The target was the molecular chaperone Tir from Burkholderiaceae, possibly a single domain of it.

Target sequence: MNVSKGFKDAFDRLIGEFGASIGIPDLEFDEDGLCHIRIDDSYPITFRRDDERYRLSTIGLISDSLPASLDSDFVHDILVANIAPLREDGPAIGVEPTSGTVVLYRNVPLSNLDMHSFQQMLGNFIELQKSWVDRFLEQPFRAV

Starting binder sequence: RERPLKLEAYSSEEPPEELRRRVRAAYLEQEREEGLEPLSEEELEANVERFMRGVRRDNALLNFQYRRFGLKPREKIWYDIPRN

Here is the predicted structure of the unmutated complex.
């Protein structure tokens, strides 16, 4: 593999600059291309570098499992929210079919990210993640 | 009272009972090494349970990624970002 001197790539520069801005100078992607953070010891988030598509994925936990039942208006709200990626590469809600794990995720082309836009994207992502976590905790799980 | 724990690493595949024992032992060792006031037995168990809830939450996200991206489970580093 031929690599030039000073060969940190744009993914590494972005994550490193972010780490420096928050006092974590060793923030980096691991060998699987993942970087795991916890916000307020409550909101786990993973950044995934996607070199093939040249984009950054941000993936946040909403719930470790689906509630036993979901209110139909709540399901409707989830479907409405999931239009956002069509227009603006905005975050979407996904459910892992085997475990029922619910995540928020957003894909952003790396060419659209600098430190300012990354921090703005992440702030908005965290706010939405917190909101969905609260809403999922409020869902009834009763069998009738 | 809530007490933060400095635990270096664990795997999402580590058996929960074994990890729980390590977490409990780590709290006791931290207490000795740092000269902290001992937690009561009730406080210790509450802290261990709180830590283990966090582990289950974090492992849900890790296991999502292993399944969705075809990755092998391994020890992962988590970076903690405090509230501003």

All structures and changes in binding described here were predicted by computation, not measured.

The first mutant was L62R/F64Q/R74E. Binder L62 had touched target H36, F64 had rested on target I59, E96 and V103, and R74 had formed salt bridges with target E31 and D32. This variant seemed, in prediction, to bind far less strongly than the starting sequence, which remained the parent. No reliable pose emerged. Lost hydrophobic packing and a glutamate facing acidic residues could both have contributed.

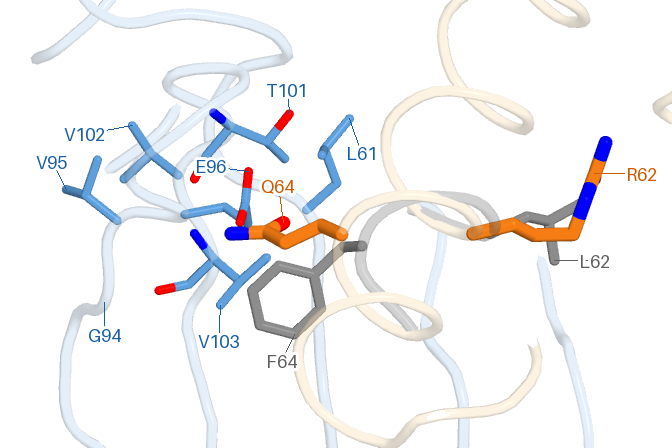
F64Q and L62R, overlaid on the parent's pose near target E96 and V103, with old side chains gray, new ones orange and target residues blue. Throughout, dashed lines are the polar contacts of just the one model drawn; the description keeps to bonds found in a majority of the models.

In F69E/W78L/Y79R, binder F69 had covered target R48 and I59, W78 had lain against target H36, I37, R38 and P44, and Y79 against target I24, D26, L27 and C35. With these mutations, predicted affinity fell sharply, and the parent was kept. The complex could not be modelled confidently, plausibly because three aromatic surfaces disappeared together.

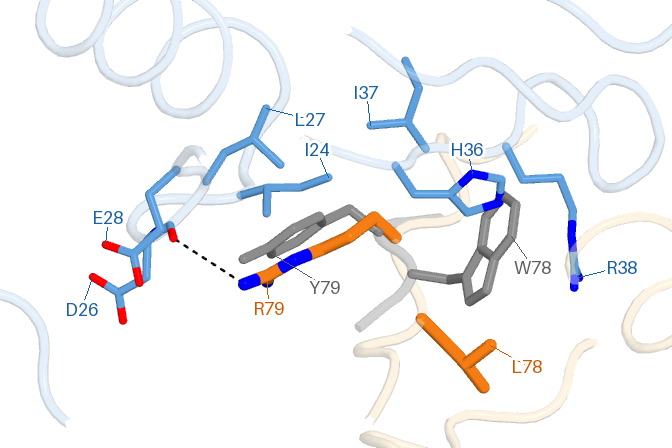
Y79R and W78L near target I24, L27 and H36.

Next came L7R/K76R/D80Y. Binder L7 had no stable contact, K76 had paired with target D30 and D32, and D80 had paired with target R38 while sitting near acidic target D41. Our model suggested enhanced recognition, and this mutant became the parent sequence. R7 reached target D26, R76 kept both salt bridges, and Y80 leaned on R38. Added charge pairing and relief of repulsion may both have helped.

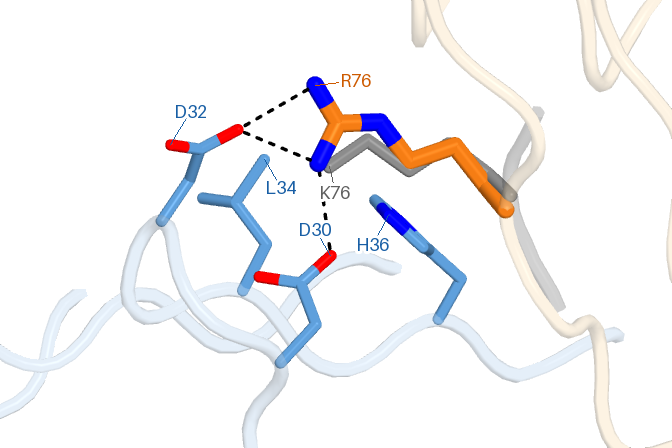
K76R beside target D30, D32 and H36.

R56K/F64Y/R74L altered binder R56, paired with target D64; F64, on target E96 and V103; and R74, paired with target E31 and D32. The variant was predicted to bind much less strongly, and was dropped. Y64 still packed, but K56 and L74 only grazed their partners, making the lost salt bridges a likely cause.

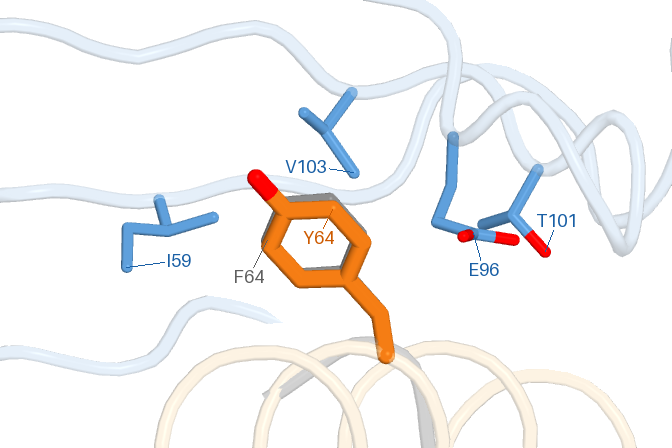
F64Y among target I59, E96 and V103.

R76K restored lysine where the binder's arginine had met target D30, D32 and H36. When it went in, computed affinity fell, so arginine stayed. Lysine reached the same residues, although elsewhere binder R57 left target P44 and binder R83 neared the like-charged target K130. The local contacts did not explain the decline.

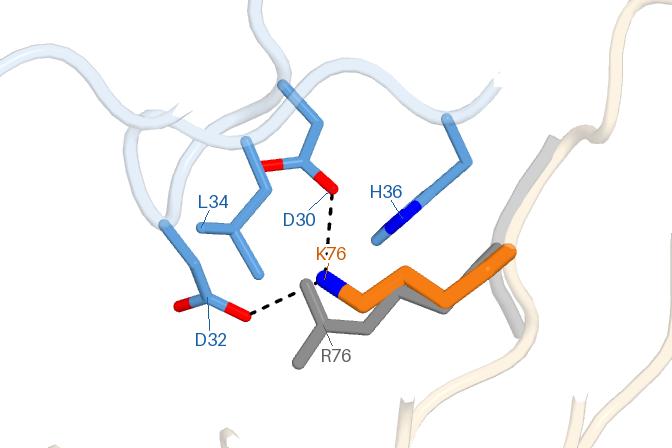
R76K beside target D30, D32 and H36.

In G54E/R74Y/I77R, binder G54 had brushed target R38 and D41, R74 had bridged to target E31 and D32, and I77 had skimmed target H36. The model suggested severely hindered recognition, and the parent stood. No dependable pose was found. Position 74 again lost its positive charge, though crowding at the former glycine was another possible cause.

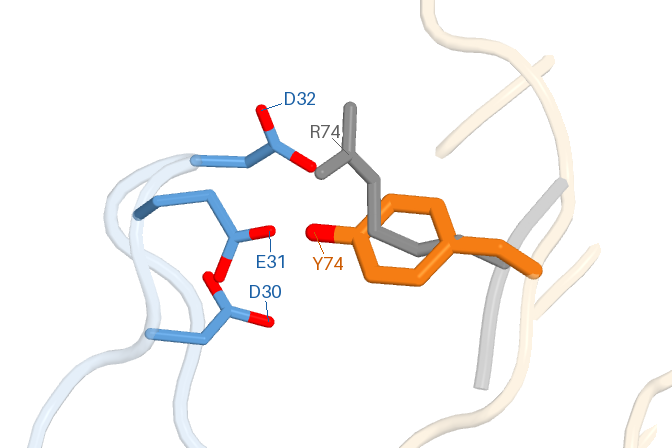
R74Y near target D30, E31 and D32.

F51D/F64Y/R76L changed binder F51, whose backbone hydrogen-bonded to target R38; F64, on target E96 and V103; and R76, paired with target D30 and D32. Predicted binding was far weaker than the parent's, and the mutant was discarded. With no trustworthy pose, the cause remained open, although leucine could not have kept the salt bridges.

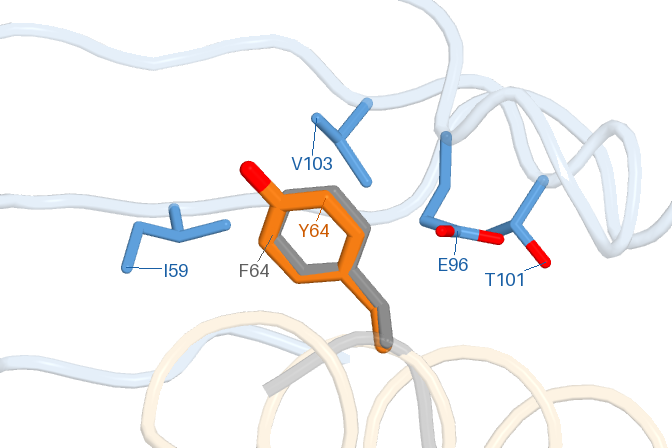
F64Y near target I59, E96 and V103.

In A60I/Q65L/I77P, binder A60 had touched target L61 and D64, Q65 had hydrogen-bonded to target T46, and I77 had skimmed target H36. With these in place, predicted affinity held, and the parent was unchanged. I60 and P77 kept the same partners, while L65 traded the hydrogen bond for contact with target I59. Gains and losses may have cancelled.

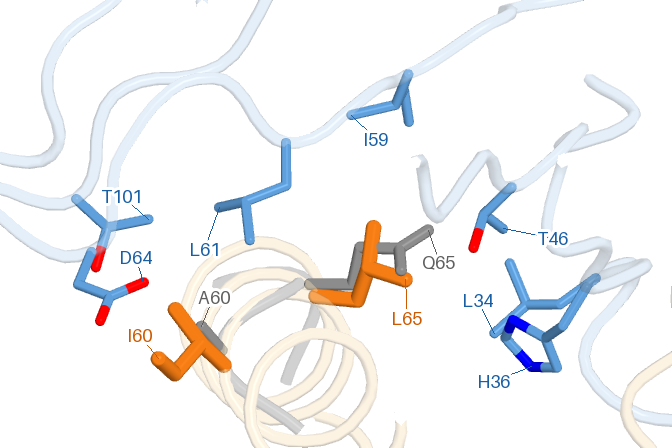
Q65L and A60I near target T46, I59, L61 and D64.

D58S replaced an aspartate in the binder's second helix that had formed a salt bridge with target R38. Our model suggested improved recognition, and the mutation joined the parent sequence. Serine only grazed target R38 and P44, but binder F51 and W78 now packed against R38, while Y80 lost that contact. The smaller, neutral residue may have let the arginine settle more favorably.

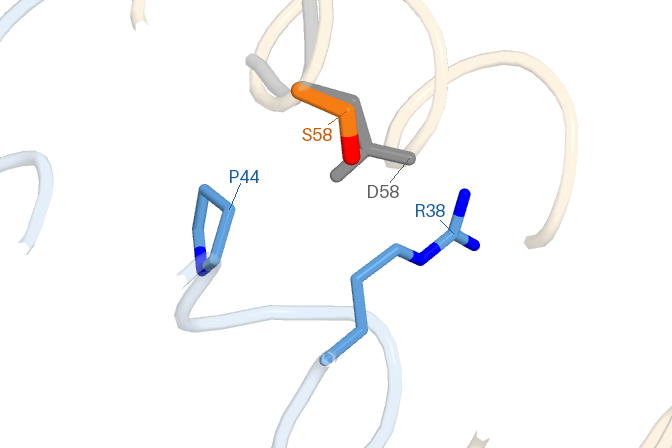
D58S beside target R38 and P44.

Y79F removed a hydroxyl from a binder residue that had packed on target I24, D26 and L27 and hydrogen-bonded to the D26 backbone. The variant was expected to bind about as strongly as the parent, which was retained. Phenylalanine lost that bond but kept the packing and the backbone pairing with target H36 and R38, suggesting that the hydroxyl was dispensable.

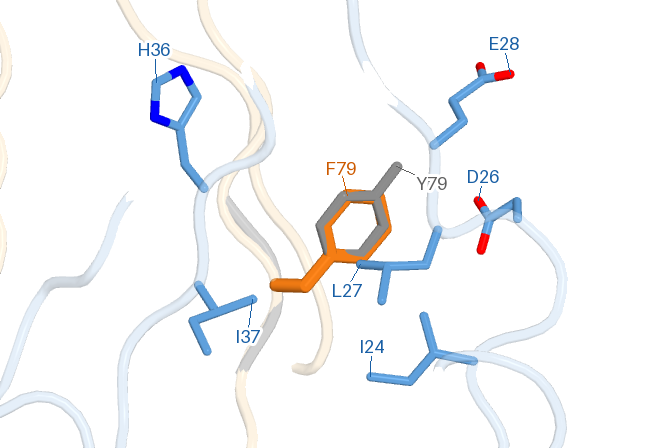
Y79F near target I24, D26 and L27.

V55L enlarged a binder helix residue that had no lasting target contact. On adding it, predicted affinity dropped, so valine stayed. Leucine scarcely reached target R38, while binder A60 lost target L61 and binder L62 regained target H36. The extra bulk may have nudged the helix.

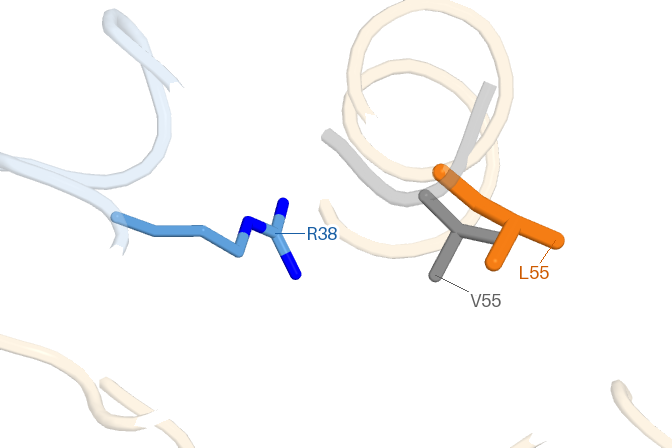
V55L near target R38.

L61K changed the binder leucine nestled among target P44, I45, I59, G60 and L61. The model suggested greatly hindered recognition, and leucine was kept. No credible pose remained, probably because a charged amine was costly to bury in this nonpolar patch.

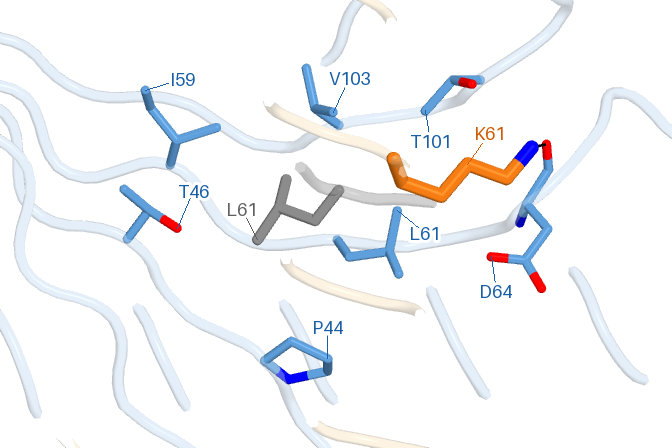
L61K near target P44, I59 and L61.

A60I was then tried alone, at the binder alanine touching target L61 and D64. This variant was predicted to bind more strongly, and became the parent sequence. Isoleucine kept both partners and presumably filled the space better, though contacts also shifted elsewhere, with binder R7 moving from target D26 to the target I22 backbone. In the earlier triple mutant, the companion mutations or the different parent may have masked this benefit.

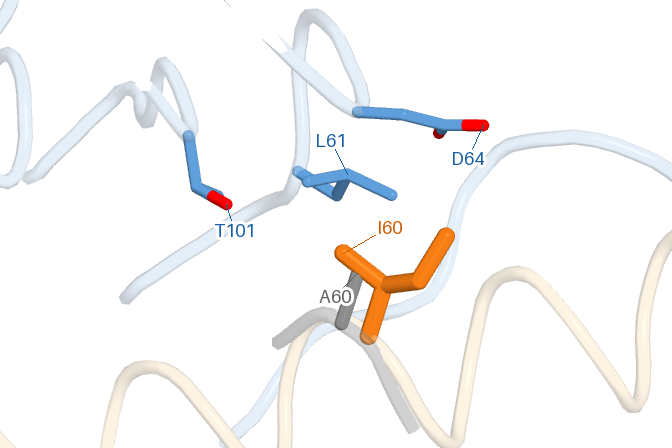
A60I beside target L61, D64 and T101.

In L71I/R76Q/I77L, binder L71 had touched target D32 and L34, R76 had paired with target D30 and D32, and I77 had brushed target H36. With all three introduced, computed affinity fell steeply, and none was kept. I71 and L77 retained their neighbors, whereas Q76 hydrogen-bonded to H36 but lost both salt bridges, pointing to the missing charge.

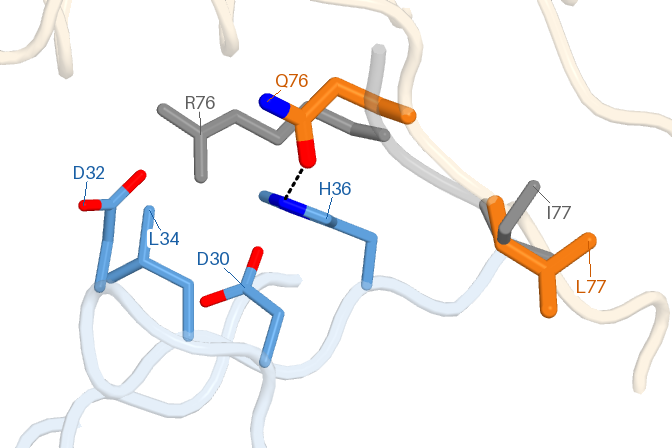
R76Q and I77L near target D30, D32 and H36.

R76K was revisited in the newer parent, where the binder's arginine still met target D30, D32 and H36. Our model suggested essentially unchanged recognition, and arginine remained. Lysine preserved both salt bridges. Positive charge thus appeared to be the main need, with arginine's edge depending on the surrounding sequence.

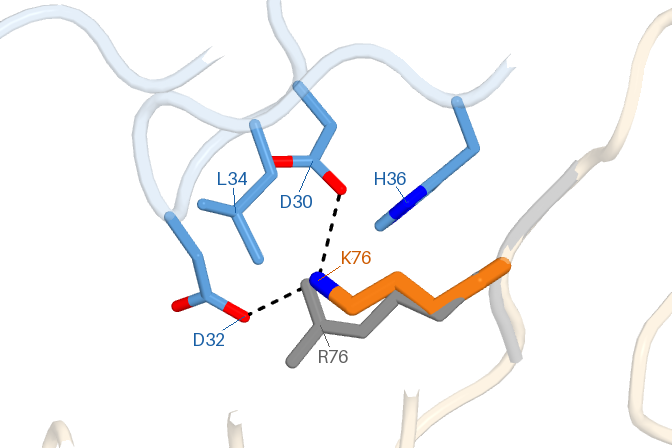
R76K beside target D30, D32 and H36.

In F51Y/S58D/Q65L, binder F51 had packed on and hydrogen-bonded to target R38, S58 had grazed target R38 and P44, and Q65 had hydrogen-bonded to target T46. The variant was predicted to bind less strongly, and was set aside. D58 recovered its salt bridge, but both hydrogen bonds vanished. Undoing D58S plausibly contributed, though the effects could not be separated.

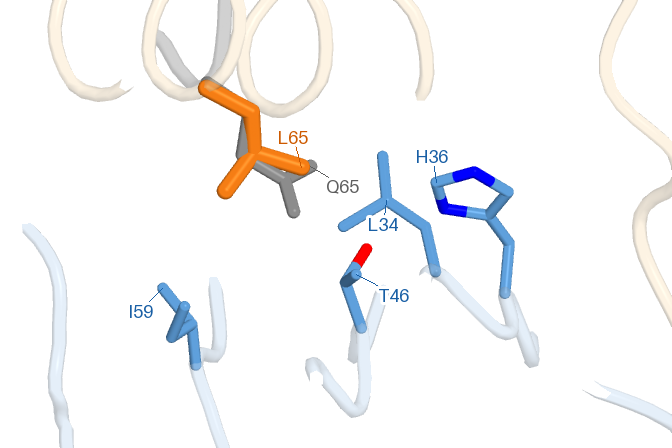
Q65L near target T46 and I59.

Y79V shrank the binder tyrosine that had packed on target I24 and L27 and paired by backbone with target H36 and R38. With valine there, predicted affinity plunged, so tyrosine stayed. Valine barely reached target H36, I37 and R38, and both the packing and the backbone bonds were lost. Since phenylalanine had been tolerated, the ring probably anchored this strand.

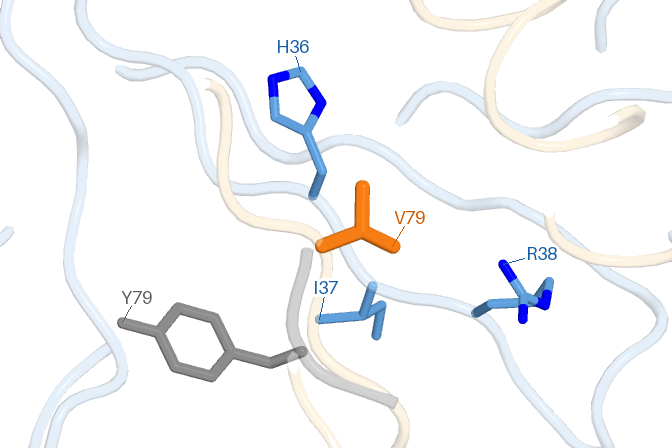
Y79V near target H36, I37 and R38, with the old binder overlaid on the new pose.

The best design carried L7R/D58S/A60I/K76R/D80Y. It had a confidently modelled interface and was predicted to bind far better than the starting binder.

Final binder sequence: RERPLKREAYSSEEPPEELRRRVRAAYLEQEREEGLEPLSEEELEANVERFMRGVRRSNILLNFQYRRFGLKPRERIWYYIPRN

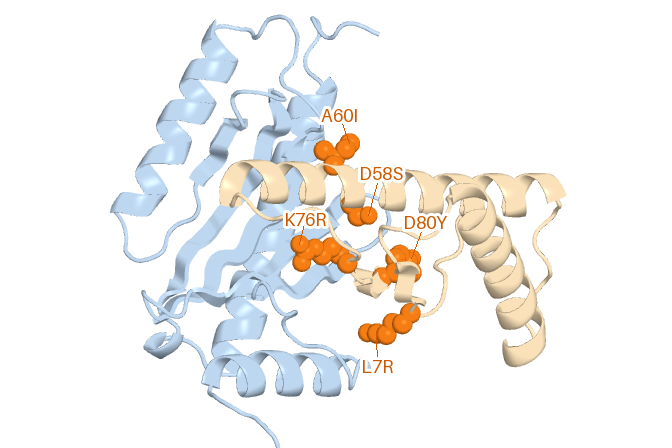
The final complex, with the target pale blue, the binder pale orange and side chains differing from the start as orange spheres.

The predictions favored a binder that laid a helix across the target's hydrophobic strands and paired its own strand, through Y79 and I81, with the backbone of target H36, R38 and D40. The clearest needs were a nonpolar residue at binder 61, against target P44, I45 and I59, and an aromatic ring at binder 79, against target I24 and L27. Isoleucine was preferred to alanine at binder 60, and serine to aspartate at 58.

Positive charges at binder 74 and 76, facing target D30, E31 and D32, also appeared favored, as did aromatics at binder 64, 69 and 78, although their removal was tested only in combinations. The predictions argued against burying charge at 61, shrinking 79, putting leucine at 55, neutralizing the basic loop, or assuming that a salt bridge to target R38 would help.